The target is a DUF3237 domain-containing protein from Myxococcia.

Target sequence: MAAGRVGVASLRDSGREEETMEPLELVPLCKAFIQVDQTIALERTPTGSLLIGELVDSVWEGERFSLRQRGRAAGDWLDVAPDGTARVDVRLTLESDEGALVFVQYTGRTNLETGAAYTCPQFRTGASGLEWLNRVQAVAKGHFDAETMTVTYPEIFEMR

Starting binder, a 90-residue minibinder: GRRSARLFFREFLENWASMSREERRILLDFFIELLSAGKSRAEFDGFGVRFAIVRDDDGEVHFYNEDDEEITFEELLELIREALEKRRRQ

Every structure described here, and every statement that a mutation strengthens or weakens binding, is a computed prediction and not a laboratory measurement.

The first mutant carried R21H and R24Y, both on the binder's helix 2, and was compared with the starting design, which served as the incumbent (the best design so far). The pair was predicted to weaken binding greatly. In the incumbent, R21 formed a salt bridge with the target's E61, its side chain hydrogen-bonded to the backbone of G62 and E63, and it packed against F65 and S66. R24 hydrogen-bonded to S66 and paired with the acid D97. The mutant gave no pose reliable enough to read new contacts from. A likely reason is charge: tyrosine has none to offer D97, and histidine is mostly neutral at ordinary pH. The incumbent stayed.

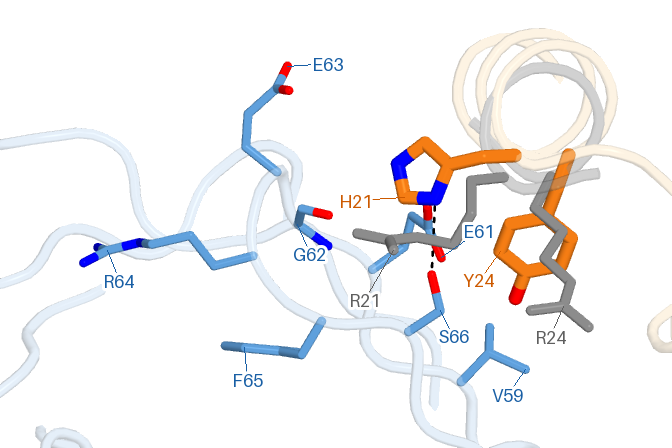
Close-up of R21H and R24Y near the target's E61, G62, E63, F65 and S66, with old side chains gray, new ones orange and target residues blue. Dashes in these pictures mark polar contacts in a single prediction; the text goes by what most predictions agree on, which may be fewer bonds.

The next mutant combined L13R on helix 1 with L28F on helix 2. Binding was predicted to weaken. L13 had packed on the target's D57 and R68, and its backbone had hydrogen-bonded to R68; R13 gained a salt bridge with D57 but lost R68 altogether. F28 kept the contacts of L28 with K31, F33 and V59 and added A32 and E61. Elsewhere, the binder's D29 lost its salt bridge with K31. Perhaps a positive charge was unwelcome at a site that had touched the positive R68, but the two mutations were never separated. The incumbent was unchanged.

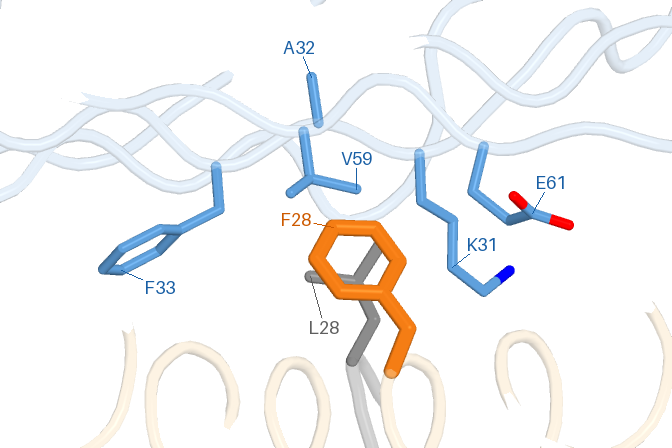
Close-up of L28F with the target's K31, A32, F33, V59 and E61.

R2V, in the binder's N-terminal loop, was then paired with L13A on helix 1, and this mutant too was disfavored by the calculation. R2 had made only fleeting contact with the target, whereas V2 settled against E147 and T148. A13 kept the backbone hydrogen bond to R68 but no longer packed on D57 or R68. The smaller alanine side chain probably left that patch less well covered, though R2V may have contributed. The incumbent remained in place.

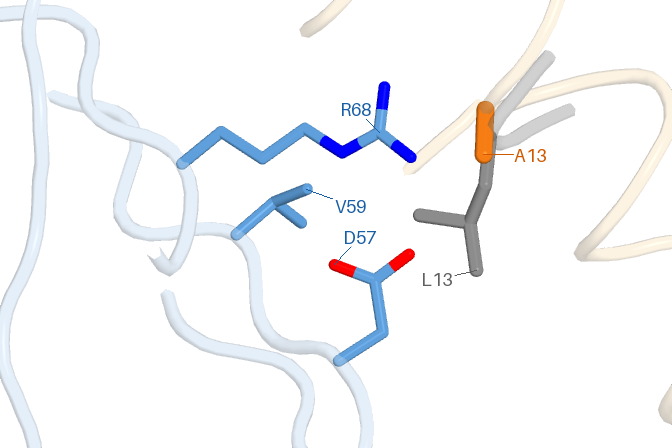
Close-up of L13A with the target's D57, V59 and R68.

L13I on helix 1 came together with L35V on helix 2, and predicted binding was about the same. I13 packed on the target's V59 in place of D57 and R68, and the backbone hydrogen bond to R68 was gone. L35 had covered F33, T148, T150 and T152; V35 touched only T152. Both new side chains were still nonpolar, which may be why the lost contacts cost so little. With no gain to carry forward, the incumbent stood.

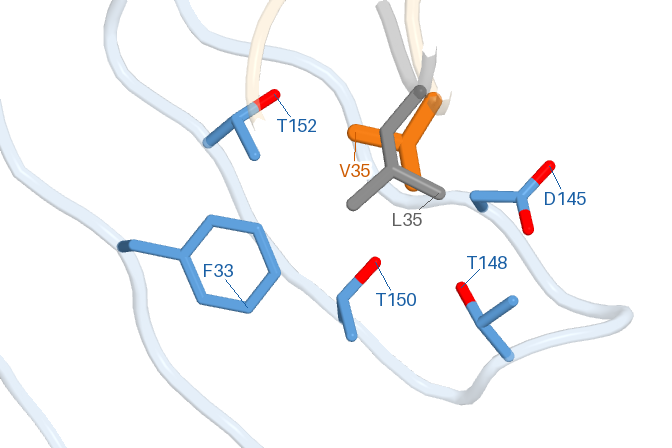
Close-up of L35V with the target's F33, D145, T148, T150 and T152.

L35V returned in the next mutant, this time with S36A beside it on helix 2. The calculation again saw essentially no change. V35 now packed on the target's F33 and D145, and A36 packed on T152 where S36 had packed on H143. These are modest changes in size, and the site seems to absorb them. The incumbent was kept.

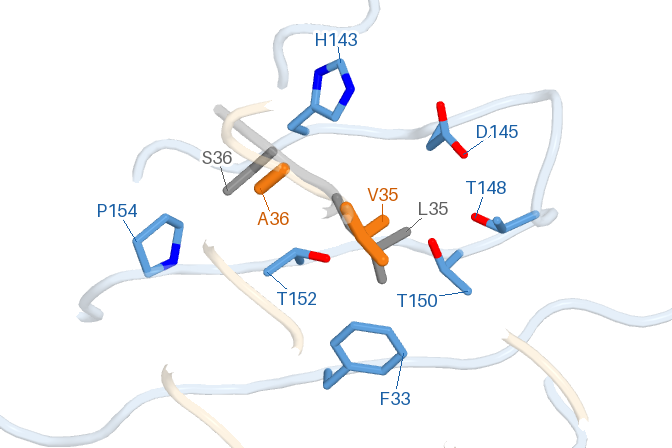
Close-up of L35V and S36A with the target's F33, H143, D145, T148, T150 and T152.

F12I on helix 1 and R25K on helix 2 made up the following mutant, which was predicted to bind less well. F12 had packed on the target's V59, while I12 held no lasting contact. R25 had packed on and paired with E61, and its side chain had hydrogen-bonded to the backbone of G62; K25 paired with E63 instead. Lysine keeps the positive charge but has fewer hydrogen-bonding groups than arginine, which could account for part of the loss. How much belongs to F12I is unknown. The incumbent was not replaced.

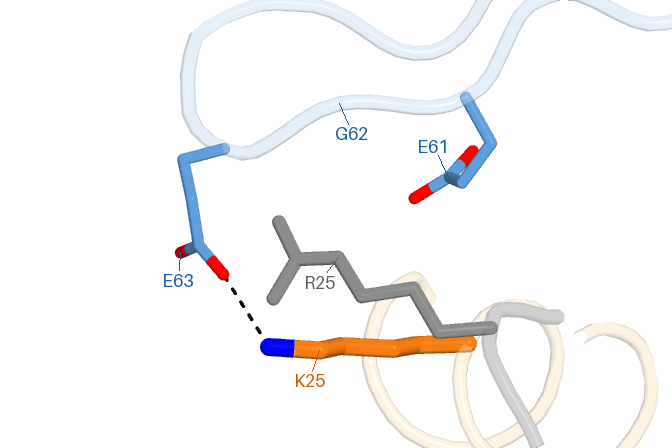
Close-up of R25K with the target's E61, G62 and E63.

Next came L28E on helix 2 with R55M on strand 2, a mutant predicted to weaken binding by a large margin. L28 had packed on the target's K31, F33 and V59. E28 still touched F33, but it also lay against E61, an acid beside an acid. R55 had formed salt bridges with D145 and E147, and M55 made no steady contact. Repulsion at E61 and the loss of a positive charge near two acids both fit the result, and the mutant cannot say which mattered more. The incumbent went on unaltered.

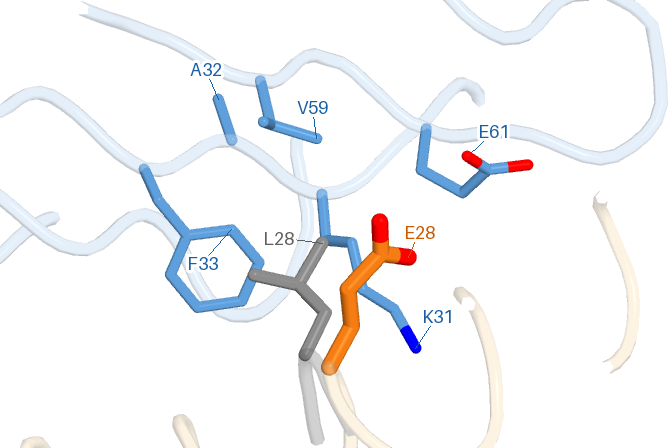
Close-up of L28E with the target's K31, A32, F33, V59 and E61.

Two aromatic mutations on helix 2, L28Y and L35F, were tried together, and the calculation strongly disfavored them. Y28 kept the packing on the target's K31, F33 and V59, added A32, and its side chain hydrogen-bonded to A32's backbone. F35 was left with T148 alone, having lost F33, T150 and T152. The gains at position 28 do not explain the fall; the bulkier ring fitting poorly at position 35 might. The incumbent held.

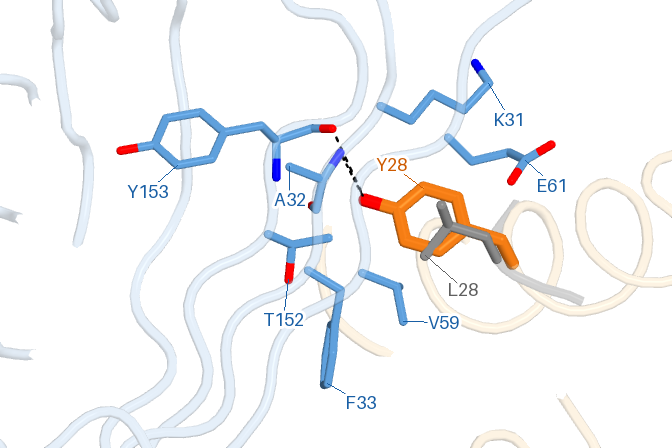
Close-up of L28Y with the target's K31, A32, F33, V59 and E61.

R24Y was tested again, now with I32S, also on helix 2. Binding was predicted to be far weaker. R24 had hydrogen-bonded to the target's S66 and paired with D97, and I32 had packed on K31, T152 and P154. No dependable pose emerged, so the new contacts are unknown. Tyrosine cannot replace arginine's charge, and serine offers less nonpolar surface than isoleucine; either could have contributed. The incumbent was retained.

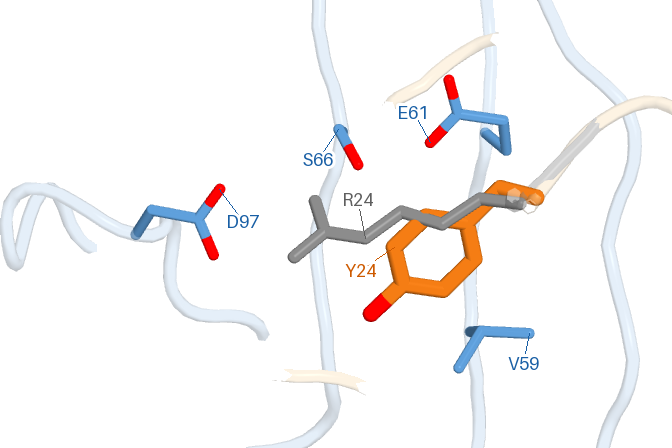
Close-up of R24Y, laid onto the earlier design's pose, with the target's V59, E61, S66 and D97.

F31M and S36E, both on helix 2, formed the next mutant, and it was predicted to strengthen binding. F31 had made no steady contact with the target, whereas M31 packed on F33. S36 had packed on H143, and E36 touched nothing steadily. L35 also gained a contact with D145. The nonpolar contact at M31 is a plausible source of the gain, but S36E came with it and its own contacts offer no explanation. This mutant became the incumbent, so both mutations were carried forward.

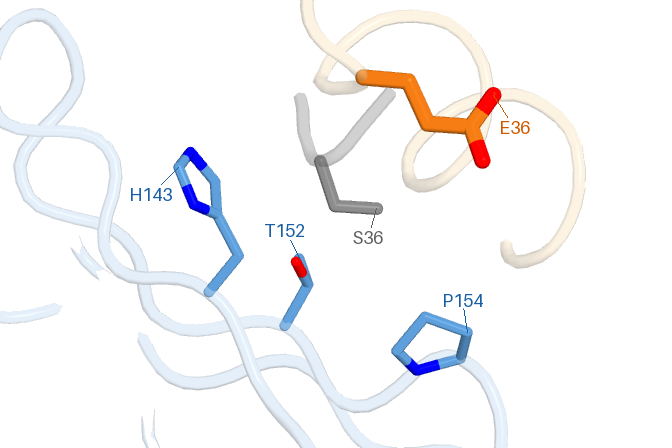
Close-up of S36E with the target's H143, T152 and P154.

On that new background, F8T and F9Y changed two neighbors in the binder's N-terminal loop. The calculation favored this mutant as well. F8 had made no steady contact. T8 hydrogen-bonded to the target's Q35 through both its backbone and its side chain, and its side chain also hydrogen-bonded to the backbone of T148 while packing against that residue. F9 had packed on F33, T148 and T150; Y9 kept only F33. Nearby, A5 reached V56, L7 reached Q35, and the backbone of R6 hydrogen-bonded to D37. Threonine's polar side chain can make hydrogen bonds that phenylalanine's cannot, which probably helped, though F9Y was not tested apart. Both mutations joined the incumbent.

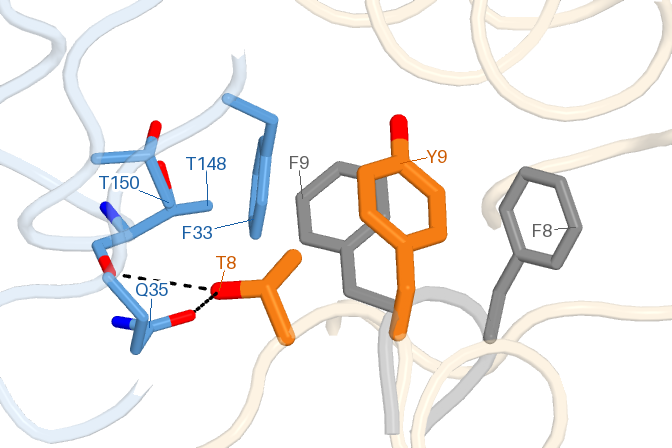
Close-up of F8T and F9Y with the target's F33, Q35, T148 and T150.

R24K and L28Y, on helix 2, were then made together, and binding was predicted to weaken greatly. In the incumbent, R24 packed on the target's E61, hydrogen-bonded to S66 and paired with D97, while L28 packed on K31 and E61. The mutant's pose was too uncertain to interpret. Since lysine is also positively charged, charge alone may not be enough at position 24, but L28Y clouds that reading. The incumbent persisted.

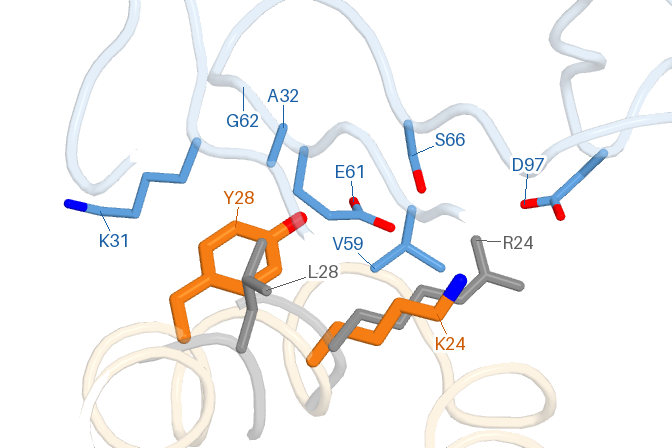
Close-up of R24K and L28Y, laid onto the earlier design's pose, with the target's K31, E61, S66 and D97.

R6V in the N-terminal loop was joined with W16F on helix 1, and the calculation strongly disfavored the pair. R6 had packed on the target's D37 and M149, with a backbone hydrogen bond to D37 and a side-chain one to the backbone of E147; V6 packed only on T148. F16 kept W16's packing on V59 and R68 but lost E61, including the hydrogen bond to it. Neither valine nor phenylalanine has a side chain able to hydrogen-bond, which may explain much of the damage. The incumbent was left as it was.

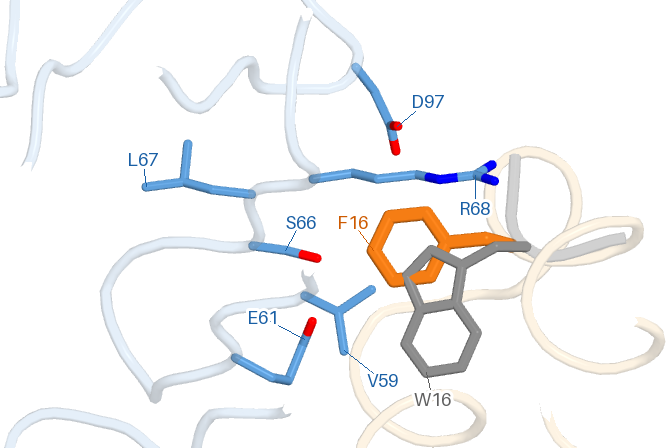
Close-up of W16F with the target's V59, E61, S66, L67 and R68.

R6G and T8N, both in the N-terminal loop, were predicted to weaken binding severely. Neither G6 nor N8 held any steady contact, so the whole set made by R6 and T8 with the target's Q35, D37, T148, E147 and M149 vanished. R55 regained salt bridges with D145 and E147, evidently without making up the difference. Glycine has no side chain to reach the target, a likely part of the loss; asparagine is polar, yet it did not take over threonine's role here. The incumbent continued.

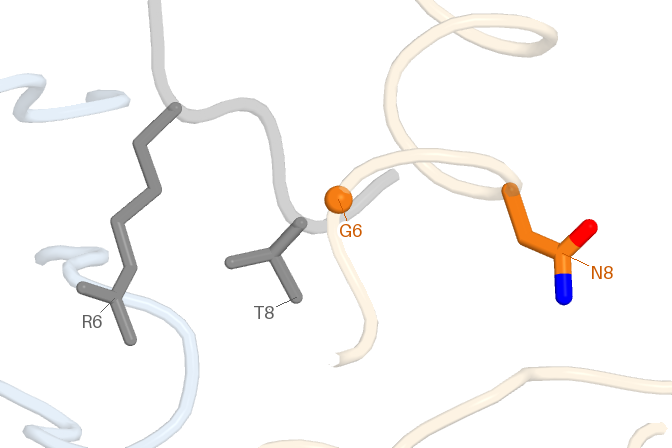
Close-up of R6G and T8N, with the old binder laid onto the new pose and no target residue close enough to be drawn.

W16K on helix 1 and R21N on helix 2 were also combined, with a large predicted loss of binding. W16 had packed on the target's V59, E61 and R68 and hydrogen-bonded to E61. R21 had reached the backbone of G62, E63 and F65 with side-chain hydrogen bonds and packed on S66. No reliable pose was found for the mutant. Lysine lacks tryptophan's broad aromatic surface, and asparagine is shorter than arginine and uncharged, so both changes plausibly hurt. The incumbent did not change.

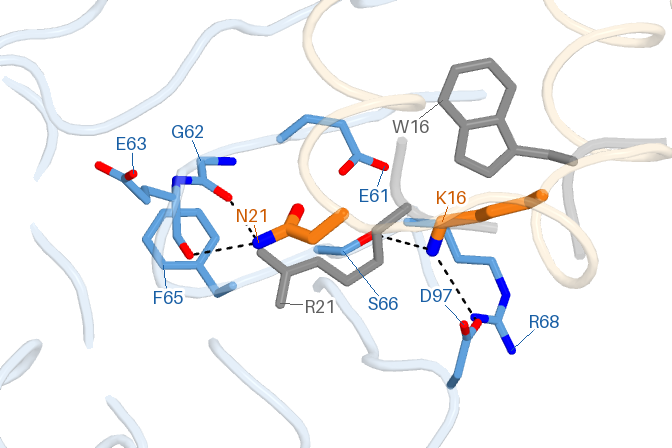
Close-up of W16K and R21N with the target's E61, G62, E63, F65, S66 and R68.

The overall best is therefore the incumbent carrying F8T, F9Y, F31M and S36E, predicted to bind far more strongly than the starting design.

Final binder: GRRSARLTYREFLENWASMSREERRILLDFMIELLEAGKSRAEFDGFGVRFAIVRDDDGEVHFYNEDDEEITFEELLELIREALEKRRRQ

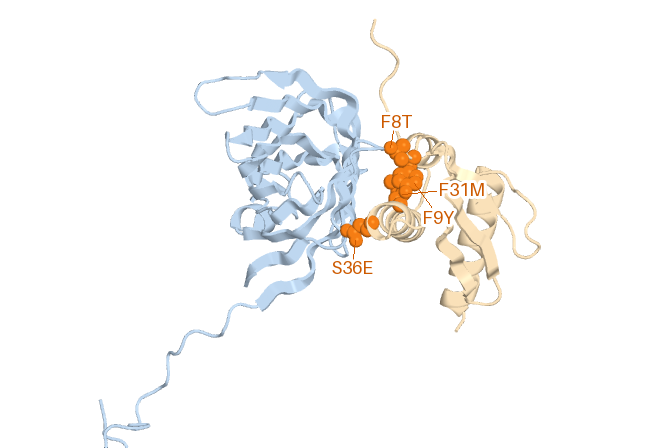
The whole final complex, with the target pale blue, the binder pale orange and the side chains that differ from the start shown as orange spheres.

Taken together, the predictions favor a binder that meets this target with three kinds of chemistry. Around the target's E61 to S66 and D97, they favor arginine at positions 21 and 24: every mutant that replaced either one fell far behind, including one with lysine at 24, although each carried a second mutation. Arginine also looks preferable at 25, on the weaker evidence of a single paired mutant.

Over K31, F33 and the strand around T150 and T152, nonpolar side chains suit helix 2. Leucine at 28 outlasted phenylalanine, tyrosine and glutamate, and an acid there risks facing E61. Position 35 tolerated valine, while phenylalanine appeared in a mutant that did much worse. Isoleucine at 32 and methionine at 31 fit the same pattern, each tested only in company. Position 36 seems permissive, since alanine made little difference and glutamate was part of an improvement.

On helix 1, tryptophan at 16 is favored for combining aromatic packing with a hydrogen bond to E61, and position 13 accepted isoleucine better than alanine or arginine. In the N-terminal loop, R6 and T8 supply hydrogen bonds along Q35, D37, E147 and T148, and the predictions advise against giving them up. The choices to avoid are those that remove positive charge facing the target's acids, put negative charge beside E61, or trade a well-used loop side chain for one that makes no contact. Because the mutations came in pairs, these remain leanings for each position, not proofs.